# Minibinder variants against human zinc-regulated GTPase metalloprotein activator 1B

The target was the CobW C-terminal domain of human zinc-regulated GTPase metalloprotein activator 1B.

Target sequence: IVTITFEVPGNAKEEHLNMFIQNLLWEKNVRNKDNHCMEVIRLKGLVSIKDKSQQVIVQGVHELYDLEETPVSWKDDTERTNRLVLLGRNLDKDILKQLFIATV

Starting binder sequence: SNEERRIIEEFHETFRDLLLRSARRYGVEGVELFAKFSREQQVELLMRAYARAARRTSFEQFLRILRDEILEANRRLNQ

Backbone model:
Amino acid sequence: IVTITFEVPGNAKEEHLNMFIQNLLWEKNVRNKDNHCMEVIRLKGLVSIKDKSQQVIVQGVHELYDLEETPVSWKDDTERTNRLVLLGRNLDKDILKQLFIATV
Amino acid sequence: SNEERRIIEEFHETFRDLLLRSARRYGVEGVELFAKFSREQQVELLMRAYARAARRTSFEQFLRILRDEILEANRRLNQ
């Protein structure tokens, strides 16, 4: 079991973000370089969703996840950055980061 | 399964906090009773809800399944 963390600047498209999470937690079709399924047990994130001014929290645990708009707004004068923390087995940080980048 | 139970037990506070917070957001009444059960009872309620849930169950639908389990358990305590 390992923990990986990465940051990706930009604004995620909500539909693509949902597909990213669902592929990891529901479809379980995301594989590492050894062709082993990446098993995500816990997912935490603070994300910027396109066309939303509010910070969005992503929380996932054992095949369940939720997206919640918080009352905290992104600051107008800074570049928005998404941060994800994933805990699980067979995780590949570079692959996961590239898949998340595709949501932006 | 035994691994599913271990995950639920290890992340119990995370589950509880997320469930209660999200139930208020989605308006799923009755889930607040979850907090009145013991830790062991809470784990069993989650296990029952997972057993009824399909793999692609949304969080809102999972809360509704869990609410039904909570209400049934609460009814038995009052009999």

Nothing here was measured: the structures and all effects on binding came from a structure prediction model and are, presumably, reasonable guesses.

## Step 1: E4T, T14E, R21V, Y50E

Together, E4T, T14E, R21V and Y50E made a far poorer predicted binder, and the starting design remained the parent. Binder Tyr50 had rested against target His62 and Leu64 and hydrogen-bonded to the His62 backbone. Glutamate lost these contacts and put a negative charge near target Glu63. Binder Thr4 gave up the hydrogen bond to target His62, and Val21 the salt bridge to target Glu68. These losses apparently outweighed a new salt bridge from binder Glu14 to target Arg42.

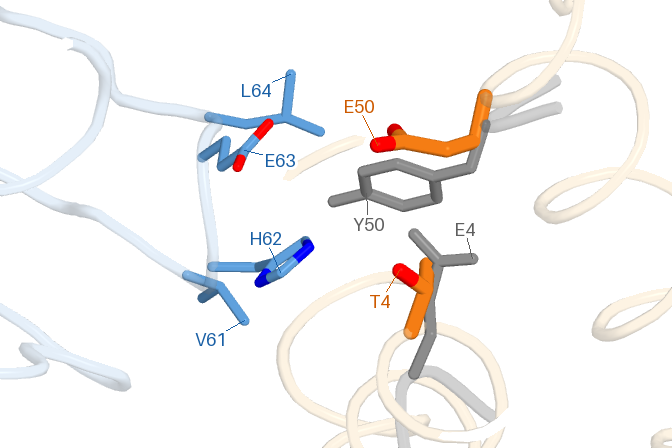
Y50E and E4T near target His62, Glu63 and Leu64, with old side chains in gray, new ones in orange and target residues in blue. The close-ups each come from a single predicted structure, whose polar contacts are dashed; the description keeps to bonds found in a majority of the models.

## Step 2: T14D

T14D gave a better predicted binder and was carried forward. In the binder's first helix, threonine had simply leaned on target Arg42. Aspartate kept that contact, reached target Val61 and formed salt bridges with target Arg42 and Lys44. These basic residues lie side by side on one strand, which probably explains the benefit of a carboxylate facing them.

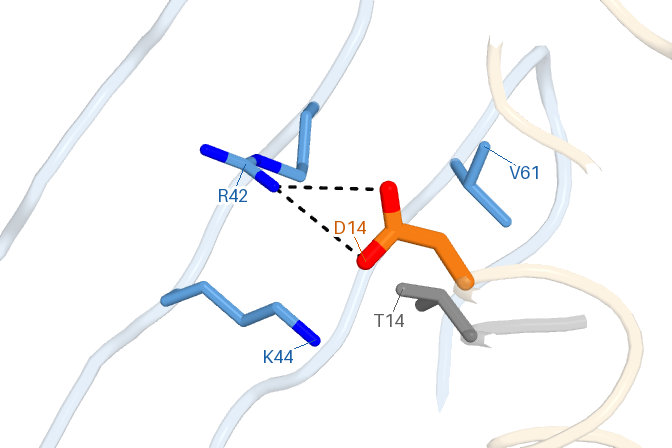
T14D beside target Arg42, Lys44 and Val61.

## Step 3: D14Q, F15Y, Y26K, Y50V

The variant with D14Q, F15Y, Y26K and Y50V was a far poorer predicted binder and was dropped. It could not be placed reliably on the target, so only the old contacts offer clues. The mutations removed the charge facing target Arg42 and Lys44, the tyrosine bonded to target Asp66, and the ring covering target His62 and Leu64. They also added a hydroxyl to the ring beside target Val61. Any of these could have contributed.

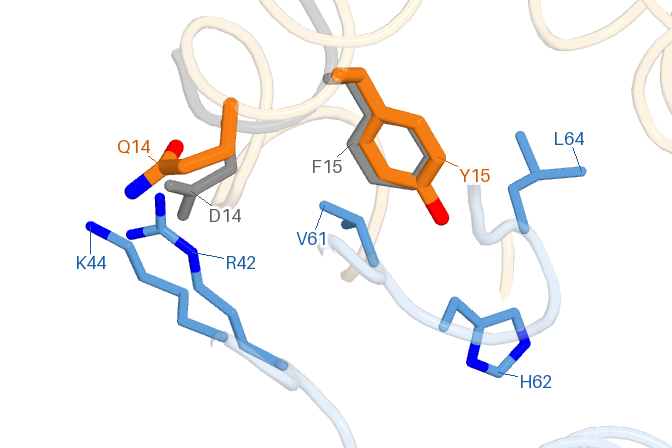
F15Y and D14Q with target Arg42, Lys44, Val61, His62 and Leu64.

## Step 4: F59I

F59I alone produced a far better predicted binder, which became the parent. In the binder's fourth helix, isoleucine touched target Leu64 and Asp66, just as phenylalanine had, while binder Leu18 gained contact with target Leu64. The smaller side chain may have let the helices settle more snugly, though the contacts hardly account for so large a gain.

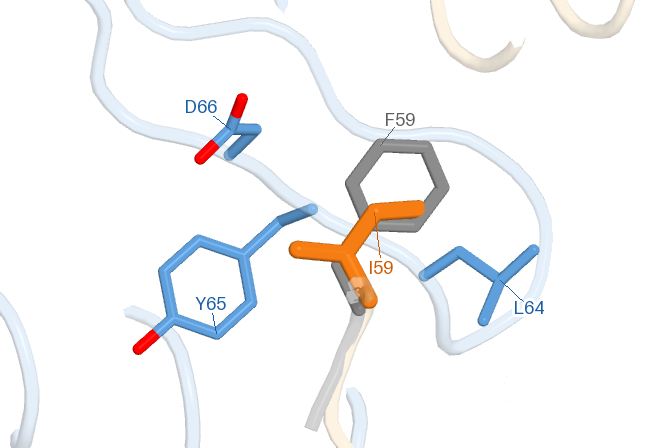
F59I beside target Leu64, Tyr65 and Asp66.

## Step 5: E4L, Y50F, R56G, T57V

Combining E4L, Y50F, R56G and T57V yielded a slightly better predicted binder, and all four were kept. Binder Leu4 lay against target His62 without glutamate's hydrogen bond. Binder Phe50 still covered target His62 and Leu64, suggesting that the ring mattered more than the hydroxyl. In the binder's loop, Gly56 gave up packing on target Trp26 and a salt bridge to target Glu27, while position 57 stayed peripheral. No single mutation could be credited.

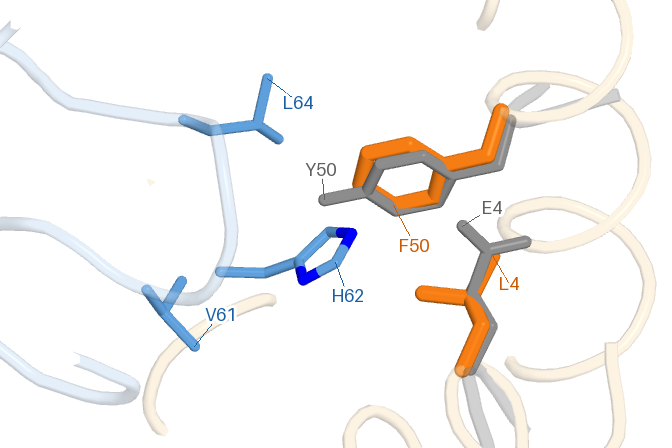
Y50F and E4L near target Val61, His62 and Leu64.

## Step 6: I59L

With I59L, the design was about as good a predicted binder as the parent, which was retained. Leucine stayed against target Asp66 but lost target Leu64. Salt bridges appeared elsewhere, from binder Arg25 to target Glu68 and from binder Arg55 to target Glu27. Either aliphatic isomer seemed acceptable here.

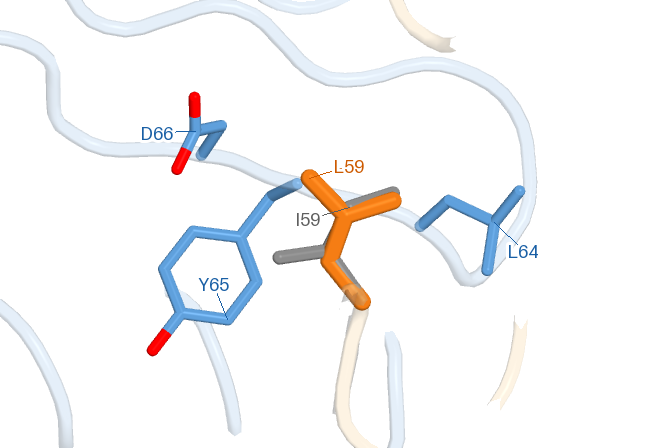
I59L beside target Leu64, Tyr65 and Asp66.

## Step 7: F11L, R21K, V57L, F62V

A poorer predicted binder resulted from F11L, R21K, V57L and F62V, and none was kept. Binder Phe11 had spanned target Ile41, Arg42, Val61 and Leu87, of which leucine reached only Ile41 and Val61. Binder Lys21 preserved the salt bridge to target Glu68, binder Val62 still met target Leu64, and position 57 remained marginal. Elsewhere, binder Asp14 lost target Lys44 and binder Leu4 lost target His62, perhaps reflecting a shift of the first helix.

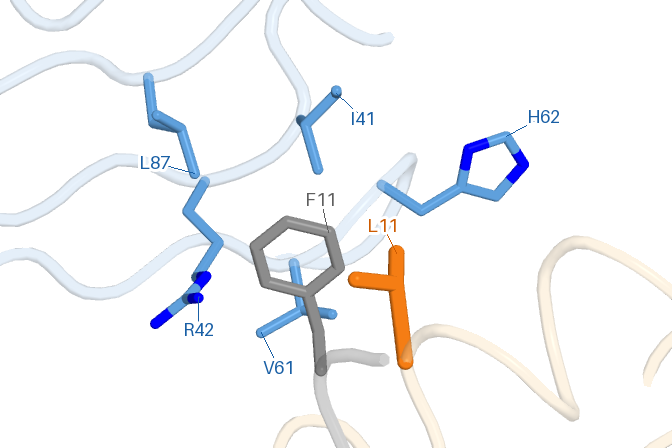
F11L among target Ile41, Arg42, Val61, His62 and Leu87.

## Step 8: F11L

On its own, F11L left a comparable predicted binder, and the parent stood. Leucine again held target Ile41 and Val61 while losing target Arg42 and Leu87, so a medium-sized hydrophobic group appeared sufficient. The decline in step 7 therefore probably required the other mutations, alone or in combination with this one.

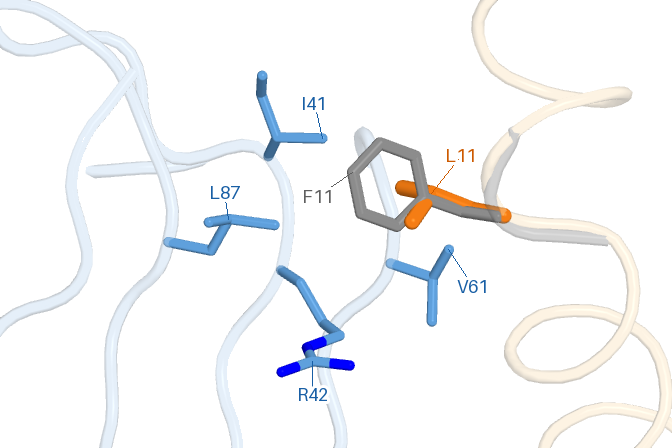
F11L among target Ile41, Arg42, Val61 and Leu87.

## Step 9: R24E

R24E made neither a better nor a poorer predicted binder and was not adopted. This position in the binder's first helix had no lasting contact with the target as arginine or as glutamate, which likely explains why reversing its charge mattered so little.

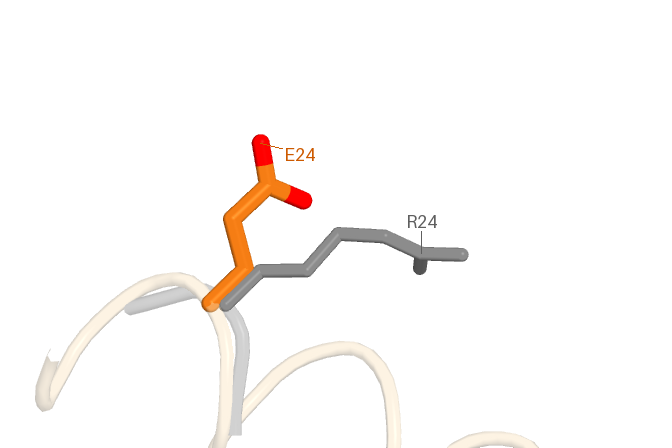
R24E, with no target residue near enough to be shown.

## Step 10: R25K

The R25K variant was much the same as the parent as a predicted binder, so arginine stayed. Lysine reproduced the salt bridge to target Asp66 and the hydrogen bond to the backbone of target Leu67, while its packing moved from target Glu68 to Asp66. Either long, positive side chain seemed to suit this acidic stretch.

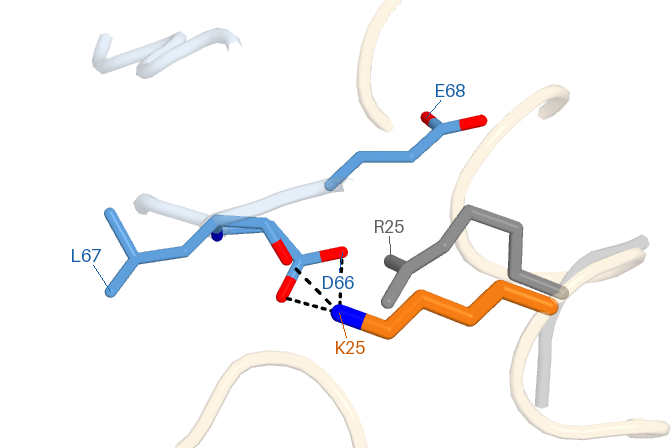
R25K beside target Asp66, Leu67 and Glu68.

## Step 11: F11L, D14T, R25K, G56R

F11L, D14T, R25K and G56R added up to a slightly poorer predicted binder, which was set aside. Binder Thr14 still touched target Arg42 and Val61 but could not form the salt bridges to target Arg42 and Lys44. Since F11L and R25K had each been neutral alone, the lost charge was the likeliest cause, in line with step 2. Binder Arg56 regained target Trp26 and Glu27 without making up the difference.

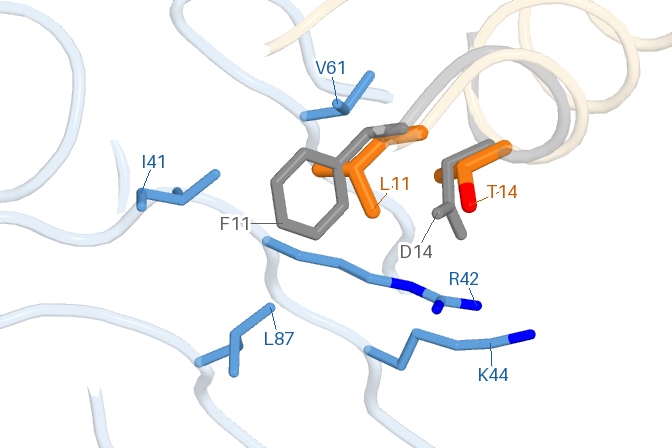
F11L and D14T with target Ile41, Arg42, Lys44, Val61 and Leu87.

## Step 12: L4H, F11I, F15Y, V57M

Introducing L4H, F11I, F15Y and V57M gave a far poorer predicted binder, and the parent was kept. Binder His4 only grazed target His62, binder Ile11 lost target Arg42 and Leu87, and binder Met57 made little contact. Binder Tyr15 gained a hydrogen bond to target His62, but the bridge from binder Asp14 to target Lys44 disappeared. Fitting a hydroxyl into a largely nonpolar site may have been costly, although F15Y was not isolated here or in step 3.

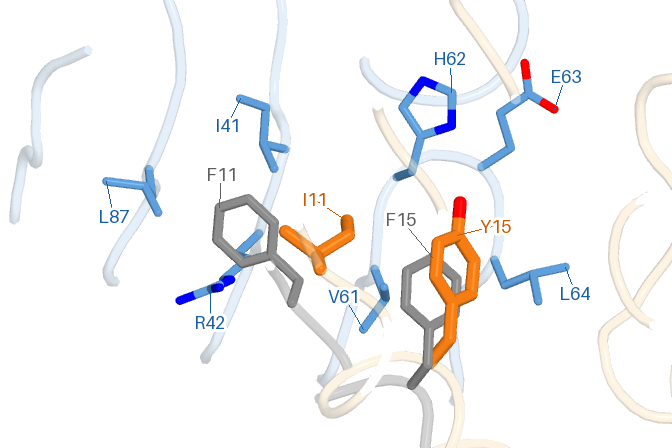
F11I and F15Y with target Ile41, Arg42, Val61, His62, Leu64 and Leu87.

## Step 13: A23G

A23G resulted in an essentially unchanged predicted binder and was not carried forward. Neither residue engaged the target steadily from this spot in the first helix. Glycine generally destabilizes helices, but no such cost was evident in the prediction.

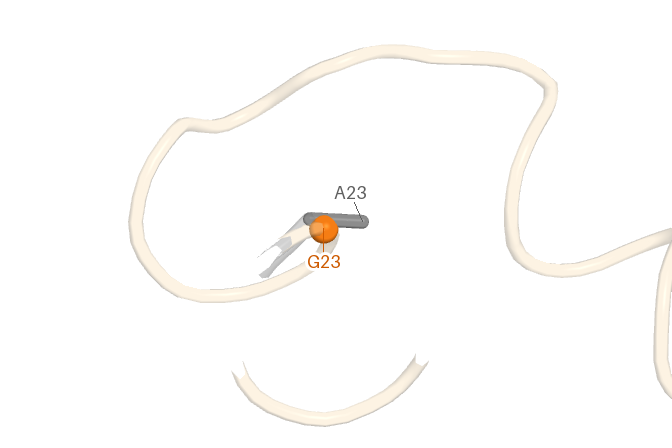
A23G, with no target residue close enough to appear.

## Step 14: F15I

After F15I, the design was a similar predicted binder, and phenylalanine was retained. The ring had touched target Val61, His62 and Leu64, whereas isoleucine reached only Val61. Binder Phe11 and Asp14 also lost some packing. The contacts did not explain why these losses were tolerated.

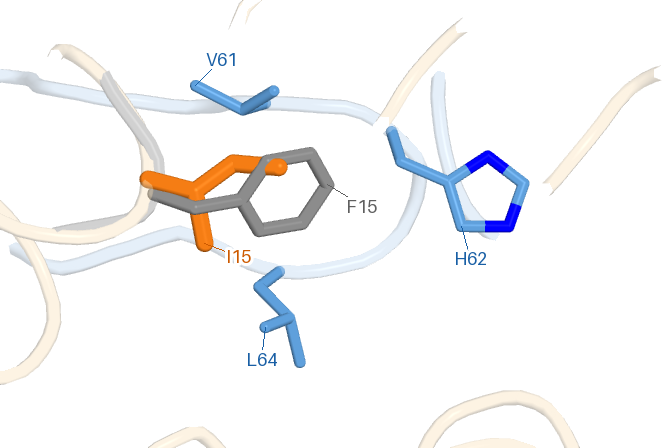
F15I beside target Val61, His62 and Leu64.

## Step 15: L19V, R52N, G56K, S58T

The set L19V, R52N, G56K and S58T gave a predicted binder on a par with the parent and was not kept. Binder Lys56 lay against target Trp26 and formed a salt bridge with target Glu27, while the other positions had little or no contact before or after. As in steps 5 and 11, this loop's contacts seemed to count for little, perhaps because exposed salt bridges compete with water.

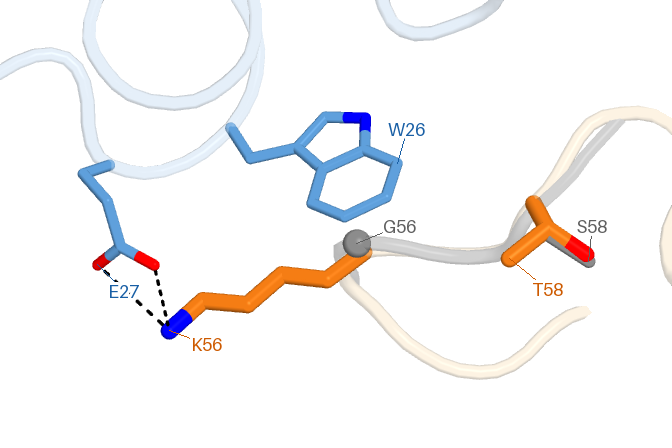
G56K and S58T near target Trp26 and Glu27.

## Step 16: F11A

F11A made the design a poorer predicted binder and was discarded. Alanine merely brushed target Arg42 and Val61 and no longer reached target Ile41 or Leu87. Given that leucine had been tolerated, this patch appeared to need hydrophobic bulk, though not necessarily a ring.

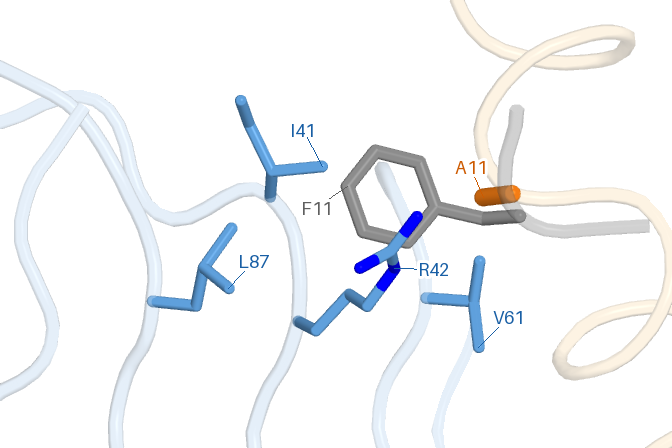
F11A among target Ile41, Arg42, Val61 and Leu87.

## Step 17: F11T, R25K, G56R, I59L

With F11T, R25K, G56R and I59L, the variant was a far poorer predicted binder, and the parent stayed. The binder's small, polar Thr11 scarcely reached target Ile41 and Val61, and binder Ser22 lost its hydrogen bond to target Asp66. The other mutated residues all contacted the target and had previously appeared in neutral or only slightly poorer variants. F11T was thus the main suspect, though a combined effect remained possible.

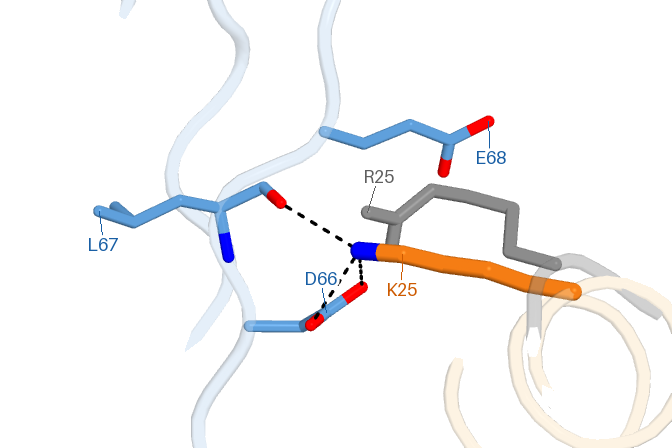
R25K with target Asp66, Leu67 and Glu68.

## The best design and what the predictions favor

The design from step 5 ranked highest and was a far better predicted binder than the start. It carried E4L, T14D, Y50F, R56G, T57V and F59I.

Final binder sequence: SNELRRIIEEFHEDFRDLLLRSARRYGVEGVELFAKFSREQQVELLMRAFARAARGVSIEQFLRILRDEILEANRRLNQ

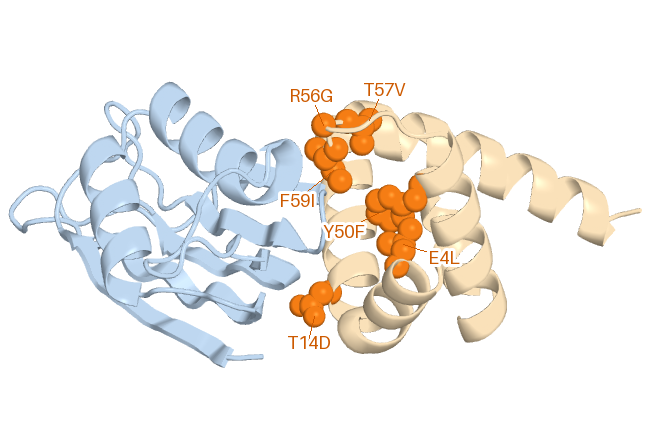
The whole final complex, with the target in pale blue, the binder in pale orange and side chains that differ from the start as orange spheres.

The predictions favor a nonpolar center over target Ile41, Val61, His62 and Leu64. Binder position 11 did best with phenylalanine or leucine, and position 15 accepted phenylalanine or isoleucine. At position 59, isoleucine did far better than phenylalanine, and leucine about matched it. An aromatic ring at 50 and phenylalanine at 62 also look worth keeping, although that evidence came only from combined mutations.

Around this center, they favor complementary charges: aspartate at binder position 14 facing target Arg42 and Lys44, and basic residues at binder positions 21 and 25 facing target Glu68 and Asp66. Binder Ser22 and Tyr26 supplied further hydrogen bonds to that aspartate. Binder positions 23, 24 and 56 seemed to matter little. The predictions argue against a small side chain at 11 or loss of the charge at 14 and, less certainly, against tyrosine at 15 and glutamate or valine at 50.